The target was an RNA polymerase sigma-70 region 4 domain-containing protein from Gemmiger, possibly a single domain of it, and the binder was a 118-residue nanobody.

Target sequence: METIGRKQEQALHRAELAALGRAQRKSTEPGEALPVTAADRREQVQQFLRRYRQAVAQAEDLAGEVQALRLLEDRLGSTLPPSSPALARLEQLTAQLEDQLARCLDIRAQVERVIQMVGDEQQQRILQLRYIRGMTWERIGHTLTLDERWVRRLHAKTLDSLARHMPPL

Starting nanobody: QVQLQESGGGLVQAGGSLRLSCAASAALSSFLYMGWYRQAPGKERAAAAAAFVDGTTSAADSVKGRFTISRDNAKNTVYLQMNSLKPEDTAVYYCAAKGFSLSGSKYWGQGTQVTVSS

Modelled complex:
């Protein structure tokens, strides 16, 4: 029984499917439109929903850089003459962090509006816990008192429902 | 009820360019996406390009690199810049918008004819 990561196996499978899809599109004659699969439309919806947590991760990276520079400045002492490169870098990163936090708010509002398109409250709640709160499937199951496999099945059904309303591109 | 009004269609020689406009009677932020569909003679209406509320865009493979969709939120208008036009691009072009209701239909414009002569 293989104990090496299901995540590695899933990643390899997804890469294989993506490569197969690219090969099929390249082999199509000019002027012929390729069919858009249900898996492609579901993936488009999921990528949109993931944007909030991805934006938060970028904000967390920036915050870490700001904190590291502030700790370095503390060790060198606050009485040092302003070293324009170090202070300028800290100000630059701080401004980038503020811009990224504003983007996080905008993206969150957009993702929330898409989640609200789903009529079923339980399905909305699964999406909120997953894509806004960033919970693992296991924790979502515990929070909702649902079996994790059932949570994943409901999630898949919810993505399919949203995908039907995306343009077939 | 939302209304969409297209303009900018016409006759153009192959290799030429056109810009289509679609003015909406509501703020663009009220739509999940707006886009352009086209219907060539004897064919089904097909999506050509779309702009989503988050600012991302997509386009059909047949027009990728030649068609660019953009938005002007202040004017409640979506544009389709069509470059390097081919006779195969001849179609009626329809503006469409989808709101945030799963039960709601798409809103459609009346269509504007684009004819590309060889």

Structures and binding changes alike came from a computer model's assessment of each variant, not from measurement. Residues are numbered sequentially along each chain, without an antibody numbering scheme.

The starting design sat across the target's helices and C-terminal tail. Its Y33, A47, A50, F52 and S58 lined the tail from M166 to L169, while K98 and L102 of CDR3 met target H165. Binder L32, F100 and L102 gathered around target M117, with F100 also reaching R113 and V114. In CDR2, V53 touched target Q110, and D54 lay against F48 and formed a salt bridge with R51. S29 of CDR1 made a backbone hydrogen bond to target R113.

## Round 1: F52I

F52I replaced a CDR2 ring that rested on target M166 and P167. The edit was predicted to boost binding greatly, and the variant became the current lead. I52 kept both contacts and added target F48, suggesting that a compact, branched side chain fitted better between helix and tail. Target H165 also gained a contact with binder L32 and a hydrogen bond from K98, while parting from L102.

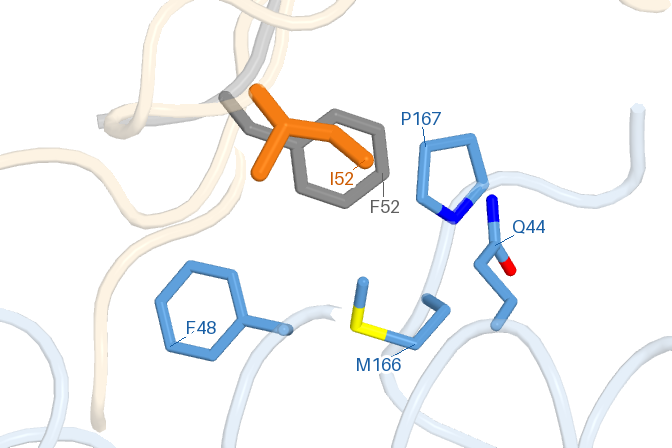
F52I beside target Q44, F48, M166 and P167, with the old side chain gray, the new one orange and target residues blue. Throughout, dashed lines are the polar contacts of just the one model drawn; the description keeps to bonds found in a majority of the models.

## Round 2: Y33F and K98Q

Y33F removed the hydroxyl from a ring lying on target M166 and P167, and K98Q replaced the lysine hydrogen-bonded to target H165. The pair scored far below the current lead. No reliable pose emerged, so the loss could not be traced to either edit or to particular contacts.

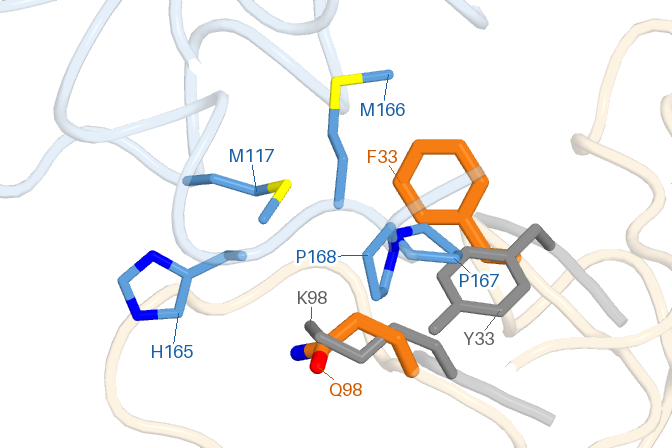
Y33F and K98Q with target M117, H165, M166, P167 and P168.

## Round 3: L32I and K98L

L32I altered a CDR1 residue touching target M117, H165 and M166, while K98L put a hydrocarbon in place of the lysine on H165. Together they were predicted to be highly damaging. The nanobody could not be placed with confidence. Leucine lacks lysine's charge and hydrogen bonding, but either edit might have been responsible.

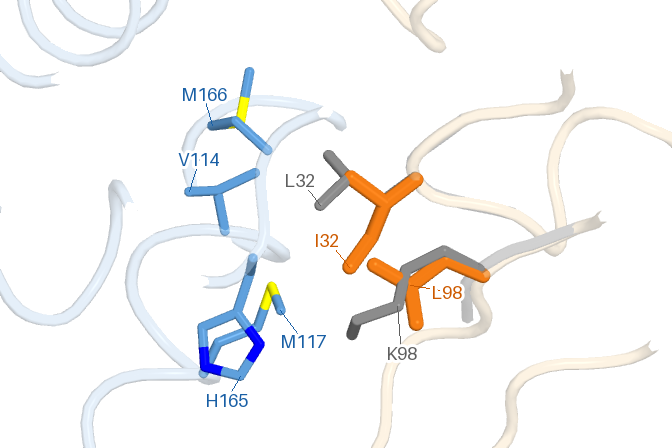
L32I and K98L, overlaid on the earlier pose, with target V114, M117, H165 and M166.

## Round 4: L32I

L32I was next made alone, changing the same leucine against target M117, H165 and M166. It was predicted to diminish binding sharply. I32 touched target V114, M117 and M166 but left H165. Binder K98 lost its hydrogen bond to H165, F100 its contact with V114, and D54 its packing against R51. Branching closer to the backbone probably changed the fit enough to unsettle the neighbors.

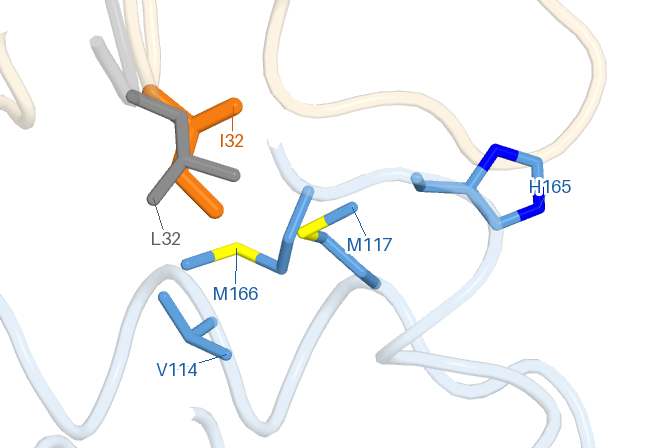
L32I among target V114, M117, H165 and M166.

## Round 5: K98S

K98S shortened the CDR3 side chain that lay along target H165 and hydrogen-bonded to it. The predicted effect was strongly deleterious. There was no dependable pose to inspect, though serine was plausibly too short to reach the histidine.

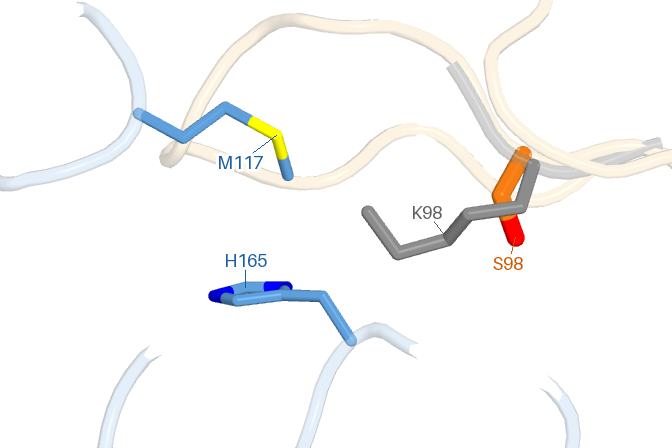
K98S, overlaid on the earlier pose, near target M117 and H165.

## Round 6: K98N

K98N put a neutral amide in place of that same partner of target H165. This variant scored far below the current lead, and its placement was uncertain. Taken with serine, it suggested that polarity was not enough, and that lysine's length, its charge or both mattered.

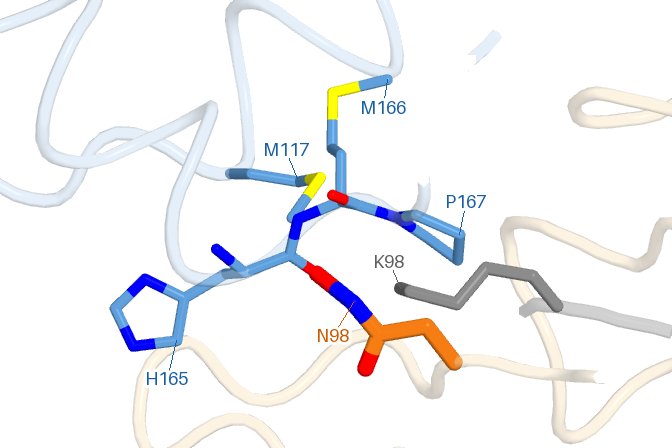
K98N with target M117, H165, M166 and P167.

## Round 7: Y33R

Y33R exchanged the CDR1 ring on target M166 and P167 for a flexible, positively charged side chain. Predicted binding diminished steeply, and no trustworthy pose was found. Methionine and proline both pack well against aromatic faces, so losing the ring was a likely cause.

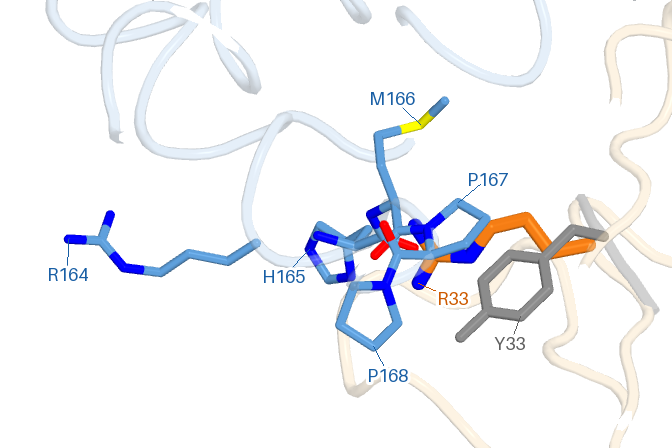
Y33R, overlaid on the earlier pose, beside target R164, H165, M166, P167 and P168.

## Round 8: Y33W and S101T

Y33W enlarged the ring on target M166 and P167, and S101T added a methyl group to a CDR3 residue that only grazed target M117 and H165. The combination was predicted to be beneficial, and both edits joined F52I in the current lead.

W33 kept the tyrosine's contacts, extended to target P168 and hydrogen-bonded to the backbone of H165, whereas T101 stayed peripheral. Tryptophan's broad face and ring NH made it the likelier contributor, although neither edit was tried alone.

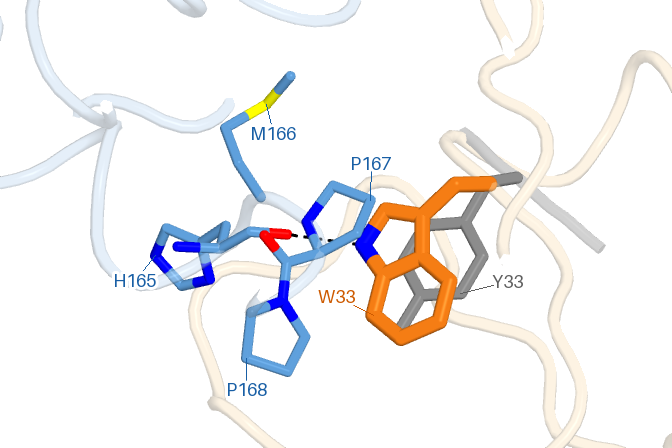
Y33W against target H165, M166, P167 and P168.

## Round 9: I52F and D54V

I52F restored phenylalanine where isoleucine now touched target Q44, F48, M166 and P167. D54V removed the aspartate that lay against target F48 and paired with R51. The variant scored far below the current lead.

F52 reached only M166 and P167. V54 touched target F48, R51, I107 and Q110 and made a backbone hydrogen bond to R51, but the salt bridge was gone, as was a hydrogen bond from binder T56 to R51. Undoing the first round probably explained at least part of the drop, leaving the cost of D54V unknown.

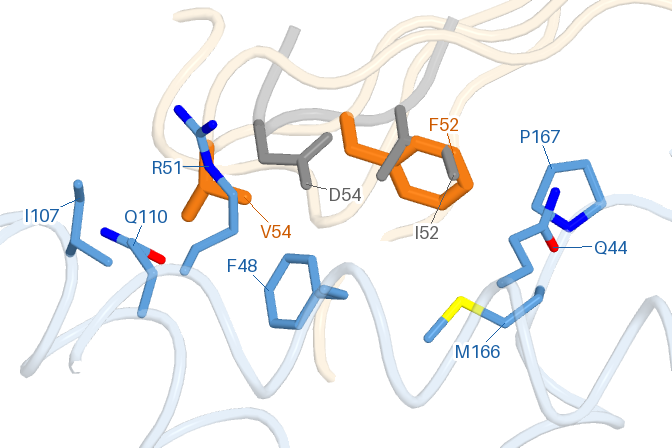
I52F and D54V with target Q44, F48, R51, I107, Q110, M166 and P167.

## Round 10: L102R

L102R replaced a CDR3 leucine whose only partner was target M117. It was predicted to be advantageous and was carried into the current lead. R102 still lay on M117, but also reached target G119 and hydrogen-bonded to the backbone of Q116. Arginine's long stem apparently did the leucine's job while its polar tip found a new partner, outweighing the loss of binder T56's hydrogen bond to target R51.

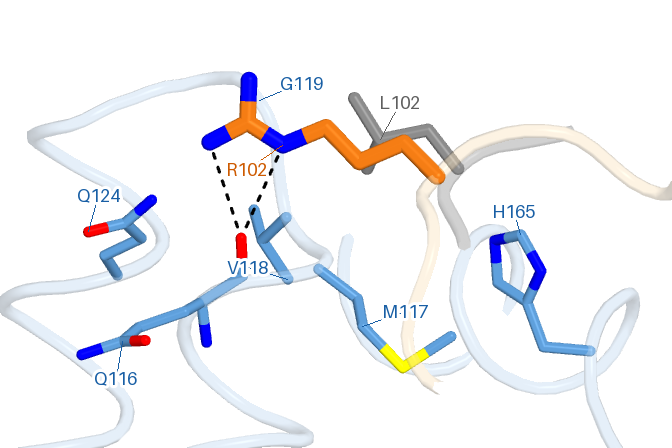
L102R with target Q116, M117, V118, G119, Q124 and H165.

## Round 11: L32E and R102K

L32E introduced an acid where leucine touched target F48, M117 and H165, and R102K replaced the arginine on target Q116, M117 and G119. The pair was predicted to be severely deleterious, and the pose was unresolved. Burying a charge in a largely nonpolar patch seemed the likelier problem, but lysine might also have failed to keep arginine's hydrogen bond.

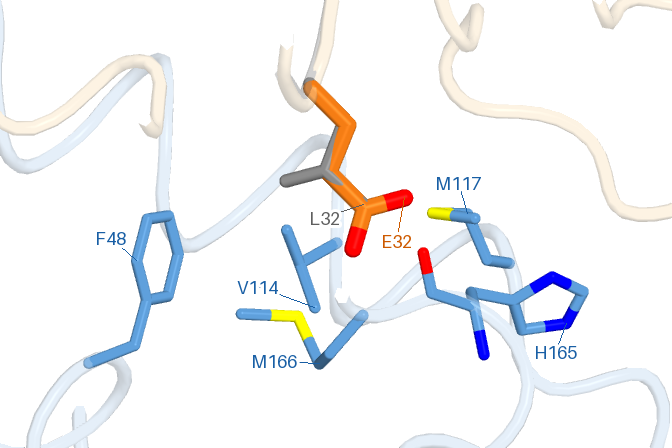
L32E, overlaid on the earlier pose, among target F48, V114, M117, H165 and M166.

## Round 12: S29G and F100D

S29G removed a CDR1 side chain that by then just brushed target R113, while F100D replaced the ring covering target R113, V114 and M117. The variant scored below the current lead.

The nanobody shifted, leaving D100 on M117 alone and G29 in faint contact with it. Binder V53 and D54 gained contacts, but L32 and I52 came away from target F48, and W33 from P168. Losing the ring's nonpolar cover was a plausible cause, though glycine's flexibility could have contributed.

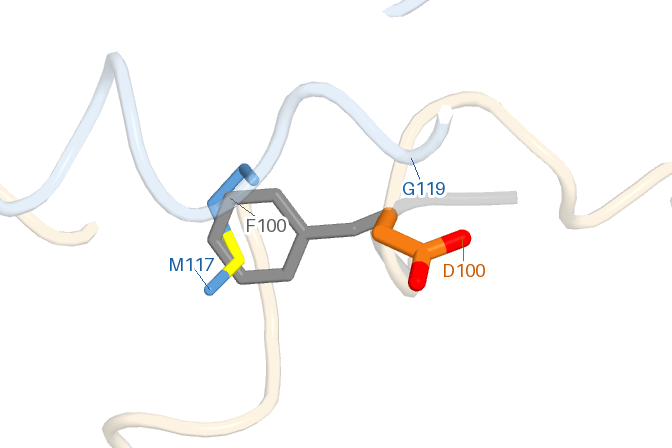
F100D near target M117 and G119, with the old binder overlaid on the new pose.

## Round 13: S58T and F100M

S58T enlarged a CDR2 residue beside target L169, and F100M put a flexible chain in place of the ring on target R113, V114 and M117. These edits were predicted to diminish binding greatly.

T58 stayed on L169, but M100 retained only R113. Binder L32 lost target F48 and W33 lost P168, although binder Y37 picked up P168 and S29 regained its backbone hydrogen bond to R113. The pattern suggested that position 100 needed the ring's shape as well as hydrophobicity, without ruling out harm from S58T.

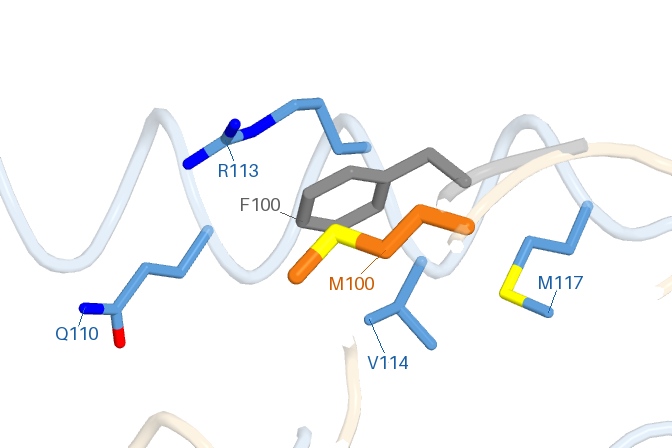
F100M with target Q110, R113, V114 and M117.

## Round 14: S58A

S58A took the hydroxyl off the serine touching target L169. The edit was predicted to be neutral and was not carried forward. A58 kept the contact, so the hydroxyl appeared dispensable. Binder W33 lost its contact with target P168 at no evident cost.

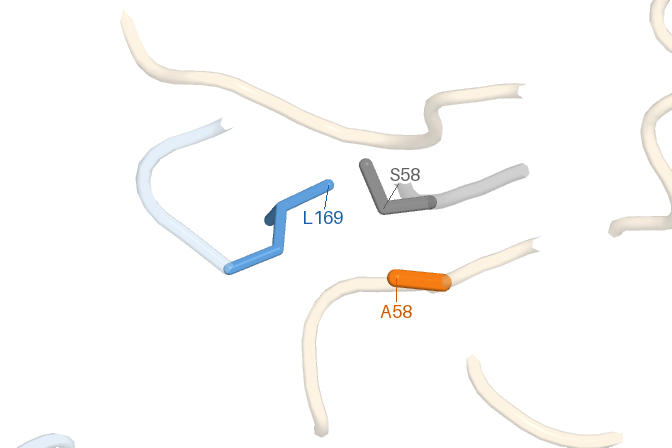
S58A beside target L169.

## Round 15: L32F

L32F placed a ring where leucine met target F48, M117 and H165. It was predicted to be tolerated, scoring about level with the current lead, which stayed unchanged. F32 kept those partners and added target V114 and M166. Binder S29 and K98 regained hydrogen bonds to R113 and H165, respectively, while I52 lost M166. The contacts did not explain why this fuller packing brought no gain.

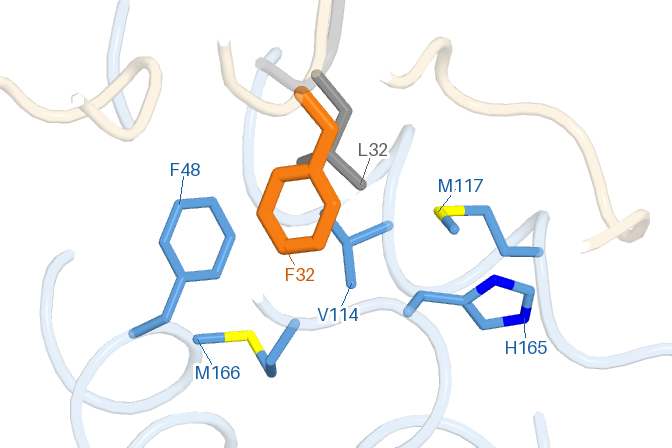
L32F among target F48, V114, M117, H165 and M166.

## The final design

The best design was the one from round 10, carrying Y33W, F52I, S101T and L102R. It scored far above the starting nanobody, and its interface was predicted with confidence.

Final sequence: QVQLQESGGGLVQAGGSLRLSCAASAALSSFLWMGWYRQAPGKERAAAAAAIVDGTTSAADSVKGRFTISRDNAKNTVYLQMNSLKPEDTAVYYCAAKGFTRSGSKYWGQGTQVTVSS

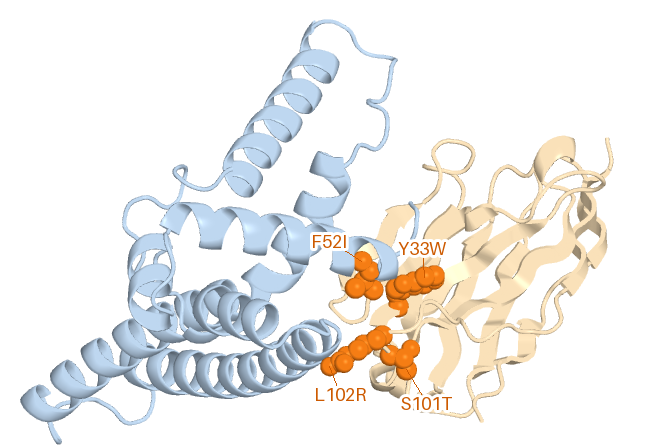
The whole final complex, with the target pale blue, the binder pale orange and side chains that differ from the start as orange spheres.

## What the predictions favored

The predictions favored close nonpolar packing on the target's tail and around F48 and M117, supplemented by hydrogen bonds to its backbone. Along the tail, that meant isoleucine rather than phenylalanine at binder position 52 and an aromatic ring at 33, probably best as tryptophan. Binder A47 and A50 supported this surface but were never varied, and position 58 accepted serine or alanine.

Around target M117 and H165, the preferred binder residues were leucine or phenylalanine at 32, lysine at 98 and arginine at 102. K98 touched H165 without a hydrogen bond in the final design, so that bond was unlikely to be its whole contribution. Keeping binder F100 and the salt bridge from D54 to target R51 also looked favorable, though only on evidence from paired edits.

The clearest things to avoid, each predicted to be damaging alone, were isoleucine at 32, arginine at 33, and serine or asparagine at 98. Acids at 32 or 100 and methionine at 100 were also disfavored, but less certainly, since each came with a second edit.